The starting design is an 88-residue minibinder that lays its first and third helices against RsfS, a ribosomal silencing factor from Bacillota. Every structure and effect on binding described here comes from computation, not experiment.

Target: MTMQNNAIEIAKVLSEKKARDITVINIAEKSSFADFFINATAGSERQLSALLDFAEDKAAELGLEEKSVEGLHGSGWVLVDLGDIIINLFTAETRDKYTLDKIWSDCETIYIEEQREKDEIYER

Starting binder: MSEESRRELIEIIRDMANTVGGAEVSDEEFEELMRRLKGDELEARRRYLEAGGEDPELEEEHDRAFFKFLQNLFEAAMDVAKEKRRRQ

Folding the sequences together gives this model.
């Protein structure tokens, strides 16, 4: 199981749980501290907390050690440090206010397909 | 990009580095890192302002230099934080 596969599995759980703007960024060539960022957007602070729980559960299932979880810049941004993978969860306002994706725009980015509209249609 | 947004991004980078590195980079340490790493961003800003502060090509160049500065600042700040954690 590669670390990229682990990052994609976590990002897929975030997609299944209706996160938006989900990216996996390969920073391994630019960073000595981690291999991947996962960035995702929640529609509300309540959804952000739920996404955090689901991401932590999936990381534990994959055998990844959770080194820390921190709320950053108030309540609109949560960082999860899994060692080689760093997860950033944002509210939409925080994601739009800051252009963090541009900081690592010179890295390979994998865009994870959103499932919000498909799930809503099929559940009827 | 506004200067307020730039200041906020710098603080966010500091918070990320402290969290991932596992220790707090002091104000003095962080200011030294900024002073060392800011050269290209300062030059791009100077060129943008000397041209009147409205040239979109120079603004884009300044933004690119700023984002590269943030990437370098994150790496350097994490190194500082990680070294402090190791000594604890």
């Amino acid at each position: 199981m590669t670390m990229q596969n682990n990052a994609i599995e976590i990002a897929k759980v975030l997609s299944e749980k209706k996160a938006r703007d989900i990216t996996v960024i390969n920073i391994a060539e630019k960073s000595s501290f981690a291999d991947f960022f996962i960035n995702a957007t929640a529609g509300s602070e309540r959804q952000l907390s739920a996404l955090l729980d689901f991401a932590e559960d999936k990381a534990a299932e994959l055998g990844l050690e959770e080194k820390s979880v921190e709320g950053l810049h108030g309540s609109g941004w949560v960082l999860v440090d899994l060692g080689d993978i760093i997860i950033n969860l944002f509210t939409a306002e925080t994601r739009d206010k800051y252009t963090l994706d541009k900081i690592w725009s010179d890295c390979e980015t994998i865009y994870i397909e959103e499932q919000r509209e498909k799930d809503e249609i099929y559940e009827r | 990009m506004s200067e307020e947004s730039r200041r906020e991004l710098i603080e966010i980078i500091r918070d990320m580095a402290n969290t991932v590195g596992g220790a707090e980079v002091s104000d003095e340490e962080f200011e030294e890192l900024m002073r060392r790493l800011k050269g290209d961003e300062l030059e791009a800003r100077r060129r943008y302002l000397e041209a009147g502060g409205e040239d979109p090509e120079l603004e884009e160049e300044h933004d690119r230099a700023f984002f590269k500065f943030l990437q370098n600042l994150f790496e350097a700040a994490m190194d500082v934080a990680k070294e402090k954690r190791r000594r604890q």

On binder helix 1, I12, M16 and V20 cover a hydrophobic target patch that includes F37, W77, L79 and Y98. Helix 3 runs past the target's I103 and W104 to its K30–F33 loop. Each variant is compared with its parent, the best design so far.

## Variant 1

Imagine a binder that differs from the start only by E8→I/T19→K. How would its predicted affinity compare?

It is predicted to be lower. In the parent, E8 forms a salt bridge with target K97, and T19 touches target E70. The variant cannot be placed reliably, so contacts cannot show which edit is responsible.

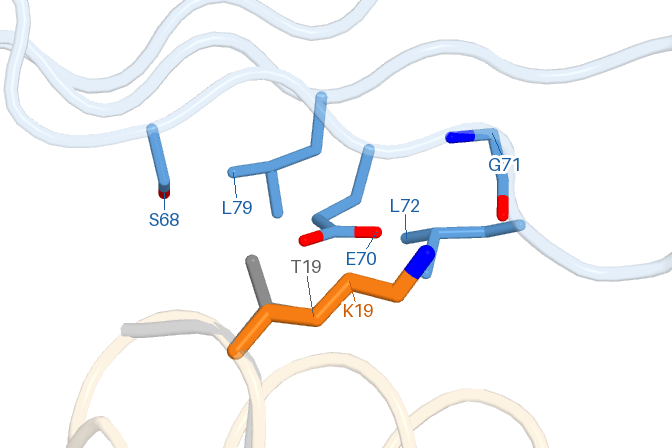
T19→K laid onto the parent's pose near target S68, E70 and L79, with the old side chain gray, the new one orange and target residues blue. Here and below, any dashes link polar atoms that lie close in one sampled model; the text counts only contacts that most of the models share.

## Variant 2

Is M16→Q affinity-enhancing, affinity-reducing or affinity-neutral?

The prediction is affinity-reducing. M16 nestles against target F37, W77 and L79. No dependable pose emerges with glutamine, but a polar amide probably suits this greasy patch poorly.

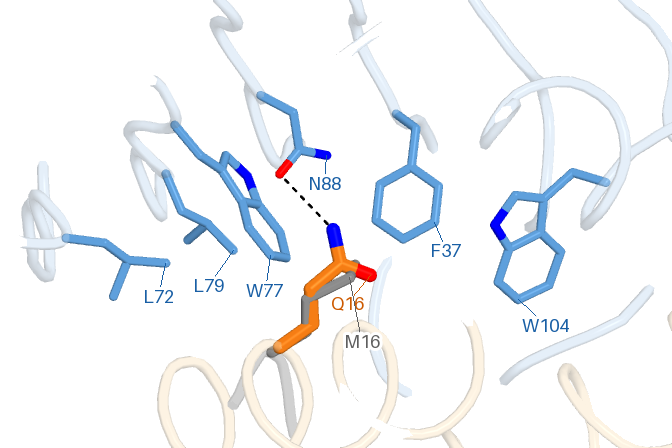
M16→Q among target F37, W77 and L79.

## Variant 3

Is F67→E likely to hurt the interaction?

No, it is predicted to help, and the edit is kept. Glutamate lies against target K102 and I103 just as phenylalanine does, and its negative charge plausibly makes it a better neighbour for the lysine.

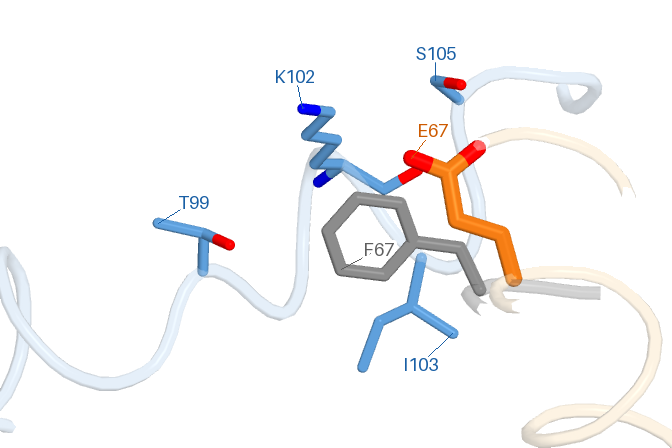
F67→E beside target K102 and I103.

## Variant 4

Suppose the only edit is S26→T. What happens to affinity?

Predicted affinity is roughly unchanged, and the parent stays. Neither side chain at this binder loop position keeps hold of the target.

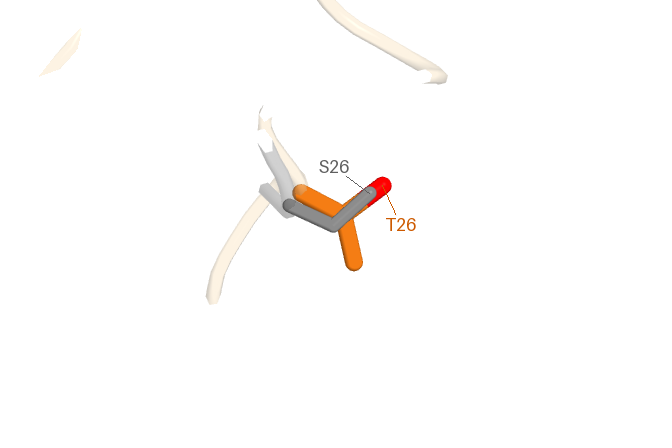
S26→T, with no target residue near enough to draw.

## Variant 5

How would you categorise E8→D/I12→M?

The pair is computed to be strongly affinity-enhancing, and both edits carry forward. The shorter D8 touches target K97 without the salt bridge in this model. M12 retains target W77 and Y98 and trades H73 for L100, while binder D15 gains a hydrogen bond to H73. Flexible methionine may fill the patch better, though neither edit is tested alone.

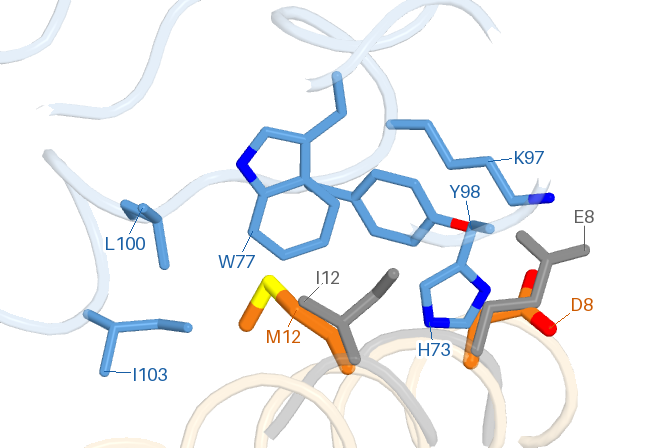
E8→D/I12→M with target H73, W77, K97, Y98 and L100.

## Variant 6

Would E11→K harm the interaction?

No, modelled binding stays about the same, and the edit is not kept. E11 only grazes target H73. Lysine makes fuller contact, which apparently adds little.

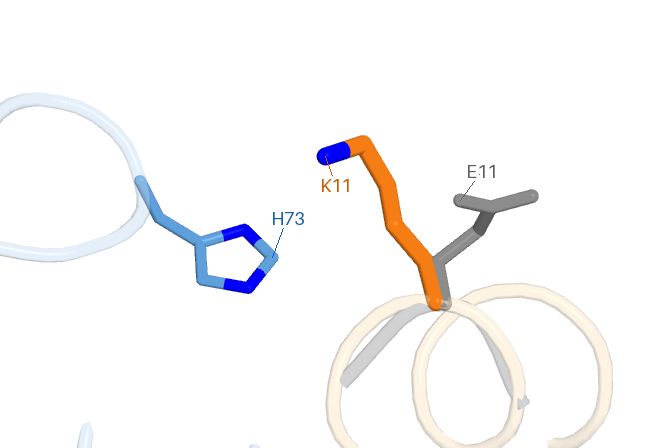
E11→K next to target H73.

## Variant 7

Picture the parent with E75→Q. How does its affinity compare?

Predicted affinity falls. On helix 3, E75 hydrogen-bonds to target S31 and S32, including the S32 backbone. Glutamine keeps the bonds to S32 but loses S31. The side chains are similar in size, suggesting that this loop prefers a charged hydrogen-bond acceptor.

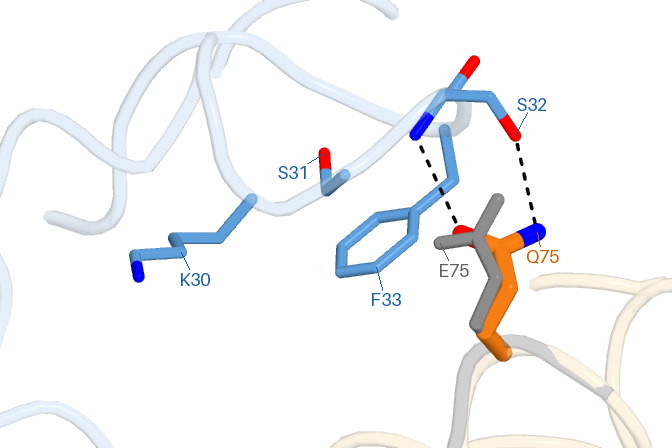
E75→Q beside target S31, S32 and F33.

## Variant 8

Does E11→Q/E75→F enhance affinity, reduce it or leave it alone?

It greatly reduces predicted affinity. Q11 loses the faint contact with target H73. F75 spreads across target I27, K30, S31, F33 and W104 but gives up glutamate's hydrogen bonds. That loss is the likelier cause, although the edits come together.

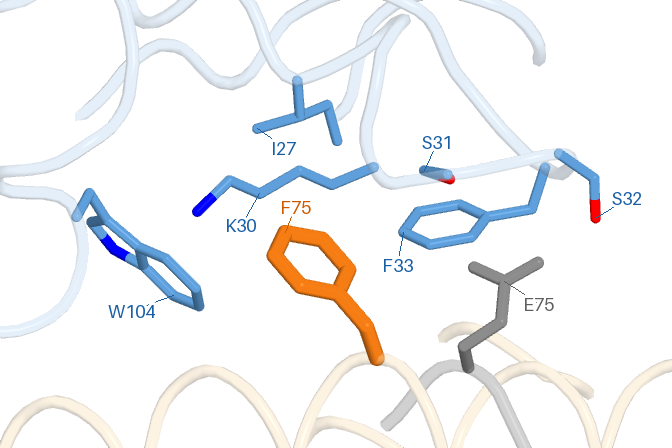
E75→F amid target I27, K30, S31, S32, F33 and W104.

## Variant 9

Could you say whether E67→F is likely to hurt?

Yes, it is expected to weaken binding. In the current parent, E67 forms a salt bridge with target K102. Phenylalanine still rests on K102 and I103 but cannot pair with the charge, supporting an electrostatic role for glutamate.

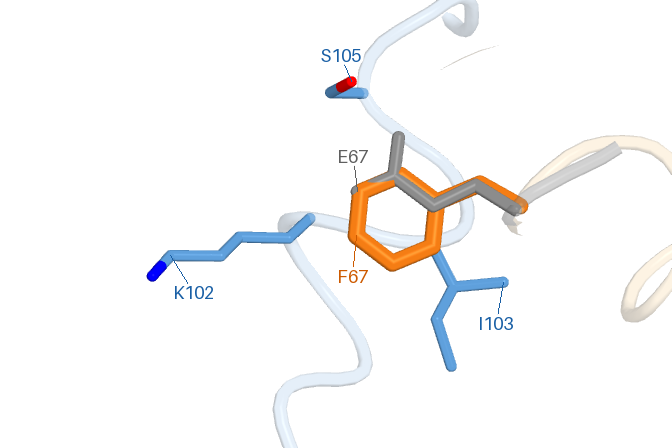
E67→F near target K102, I103 and S105.

## Variant 10

If only E11→S is made, where does affinity land?

Computed affinity is comparable, so the parent stands. Serine gives up the glancing contact with target H73. As with lysine, this suggests that binder position 11 matters little.

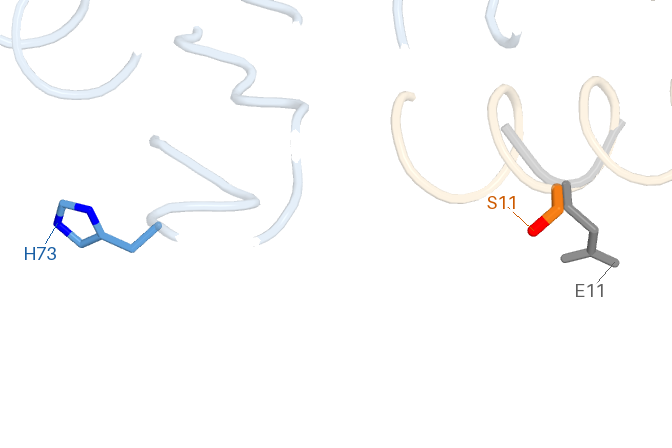
E11→S with target H73.

## Variant 11

Which category fits E75→L: enhancing, reducing or neutral?

It is predicted to be strongly affinity-reducing. Leucine touches target S31, F33 and W104, but its side chain cannot hydrogen-bond to the serines. Here the edit stands alone, and hydrophobic contact appears a poor substitute for those bonds.

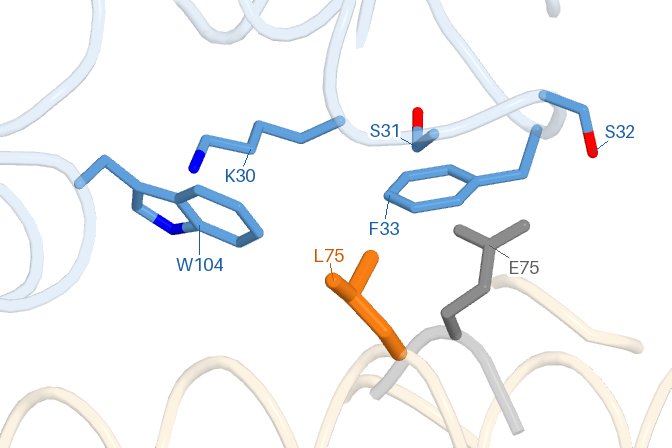
E75→L near target S31, S32, F33 and W104.

## Variant 12

Is M12→L/M78→A likely to damage the interaction?

Yes, the predicted loss is large. In the parent, M12 meets target W77, Y98 and L100, and M78 meets target F33. Neither replacement holds a lasting contact, and the binder shifts. Both helices probably lose an anchor, but their shares of the cost cannot be separated.

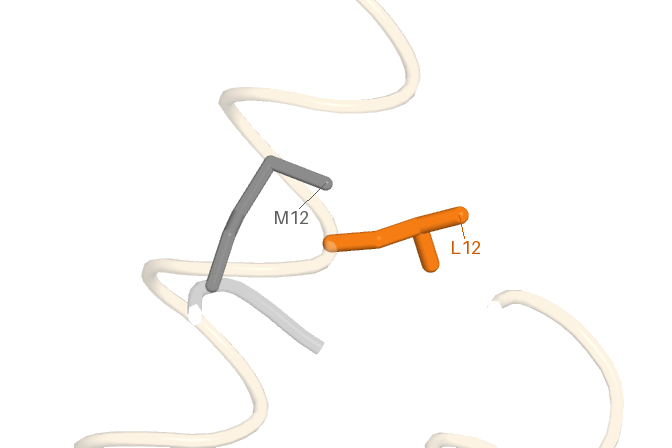
M12→L, with the old binder laid onto the new pose and no target residue close enough to draw.

## Variant 13

Imagine the parent carrying F74→Y/E75→D. How would affinity compare?

It is modelled as roughly unchanged, and neither edit is kept. Y74 retains target W104 and also reaches F37. D75 still hydrogen-bonds to target S31 and the S32 backbone, though not the S32 side chain. Keeping a ring and a carboxylate may suffice, or the edits may offset each other.

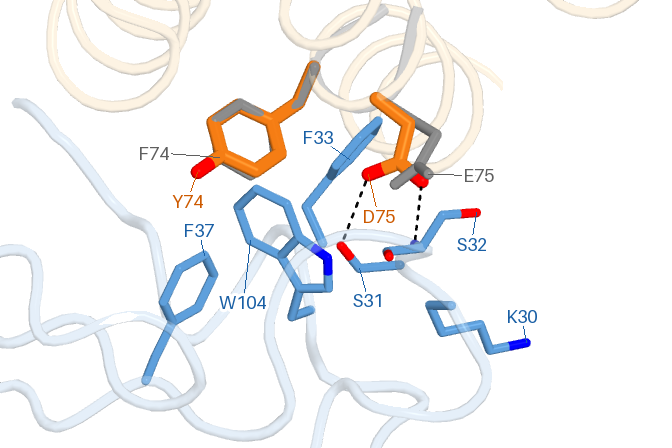
F74→Y/E75→D with target S31, S32, F33, F37 and W104.

## Variant 14

How should D79→A be classed?

It is affinity-enhancing in the prediction and joins the parent. Both side chains touch target F33 from helix 3. A small, helix-favoring methyl group probably suits that ring better than a carboxylate that prefers water.

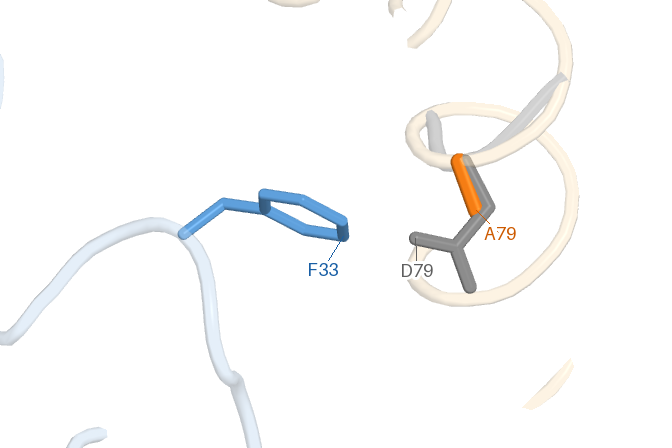
D79→A beside target F33.

## Variant 15

Would you expect L9→Y to hurt?

Yes, predicted binding is weaker. Tyrosine keeps leucine's contact with target Y98, reaches I103 and hydrogen-bonds to T99. These added contacts do not explain the decline.

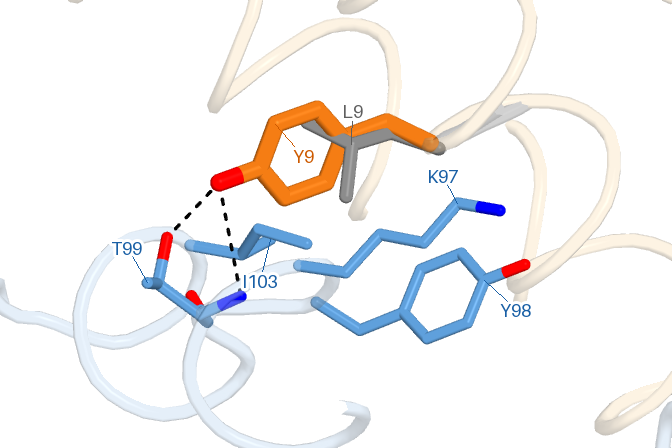
L9→Y among target Y98, T99 and I103.

## Variant 16

Suppose the parent acquires D15→S/M78→G. How does affinity change?

Predicted affinity is far lower. S15 loses the hydrogen bond to target H73, G78 only skims the target loop around F33, and the binder moves. Glycine may also loosen helix 3, but either edit could contribute.

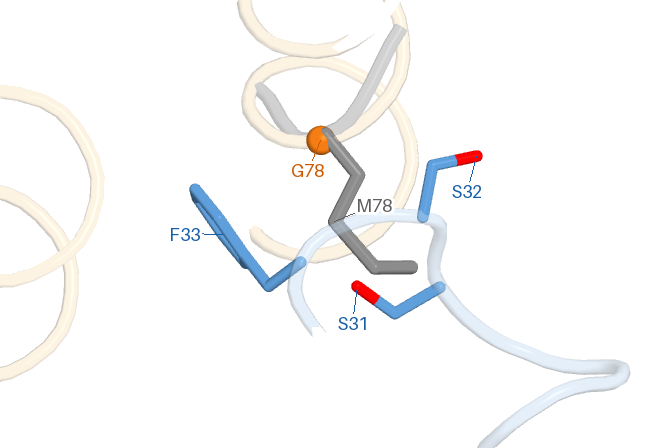
M78→G near target S31, S32 and F33, with the old binder laid onto the new pose.

## Variant 17

Is V20→M/Q71→R enhancing, reducing or neutral?

It sharply reduces computed affinity. M20 keeps target L79 and I86 and adds F33. R71 replaces a hydrogen bond to target D106 with a salt bridge but approaches the positive target K30, and binder E67 loses its bridge to K102. Repulsion or crowding by the larger side chains could be responsible; neither edit is isolated.

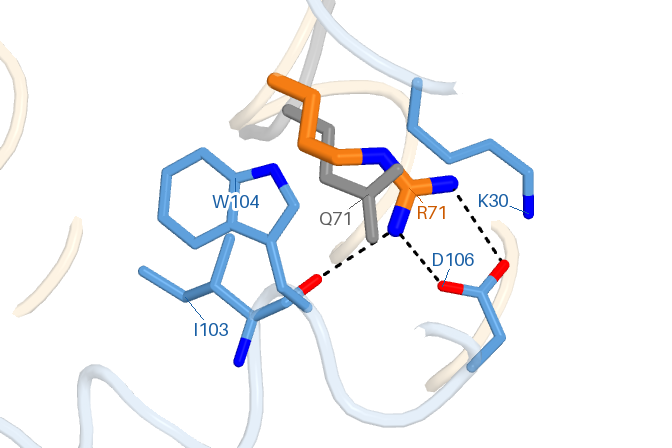
Q71→R among target K30, I103, W104 and D106.

## The resulting design

The best design is variant 14, which carries E8→D/I12→M/F67→E/D79→A. It is predicted to bind far better than the start, with a confidently modelled interface.

Final binder: MSEESRRDLIEMIRDMANTVGGAEVSDEEFEELMRRLKGDELEARRRYLEAGGEDPELEEEHDRAFEKFLQNLFEAAMAVAKEKRRRQ

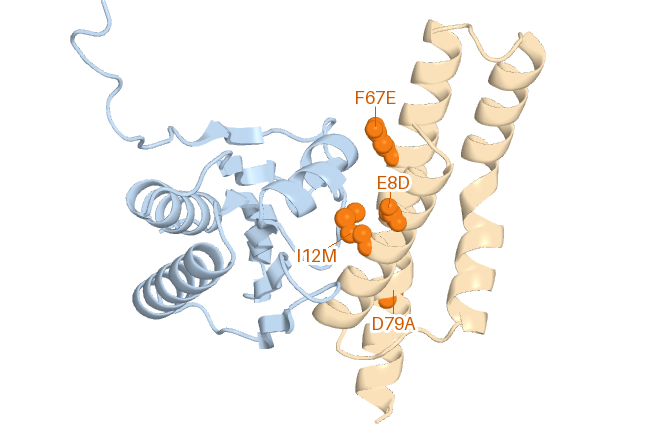
The final complex, with the target pale blue, the binder pale orange and side chains that differ from the start as orange spheres.

## What RsfS wants from a binder

On helix 1, the predictions favor flexible hydrophobic side chains: M12 and M16 together cover target F37, W77, L79, Y98 and L100. Around them in the final model, binder D8 forms a salt bridge with K97 and D15 hydrogen-bonds to H73.

On helix 3, they favor an acid at 67 beside target K102, a carboxylate at 75 for target S31 and S32, and nonpolar M78 and A79 against target F33. Binder Q71 and an aromatic residue at 74 cover target W104. Evidence for positions 8, 12, 15, 71, 74 and 78 comes only from paired edits, so it is less certain.

Binder positions 11 and 26 tolerate the single edits tried. The predictions argue against a polar amide at 16, tyrosine at 9 and uncharged residues at 75, especially hydrophobic ones, and they suggest caution about shrinking M78.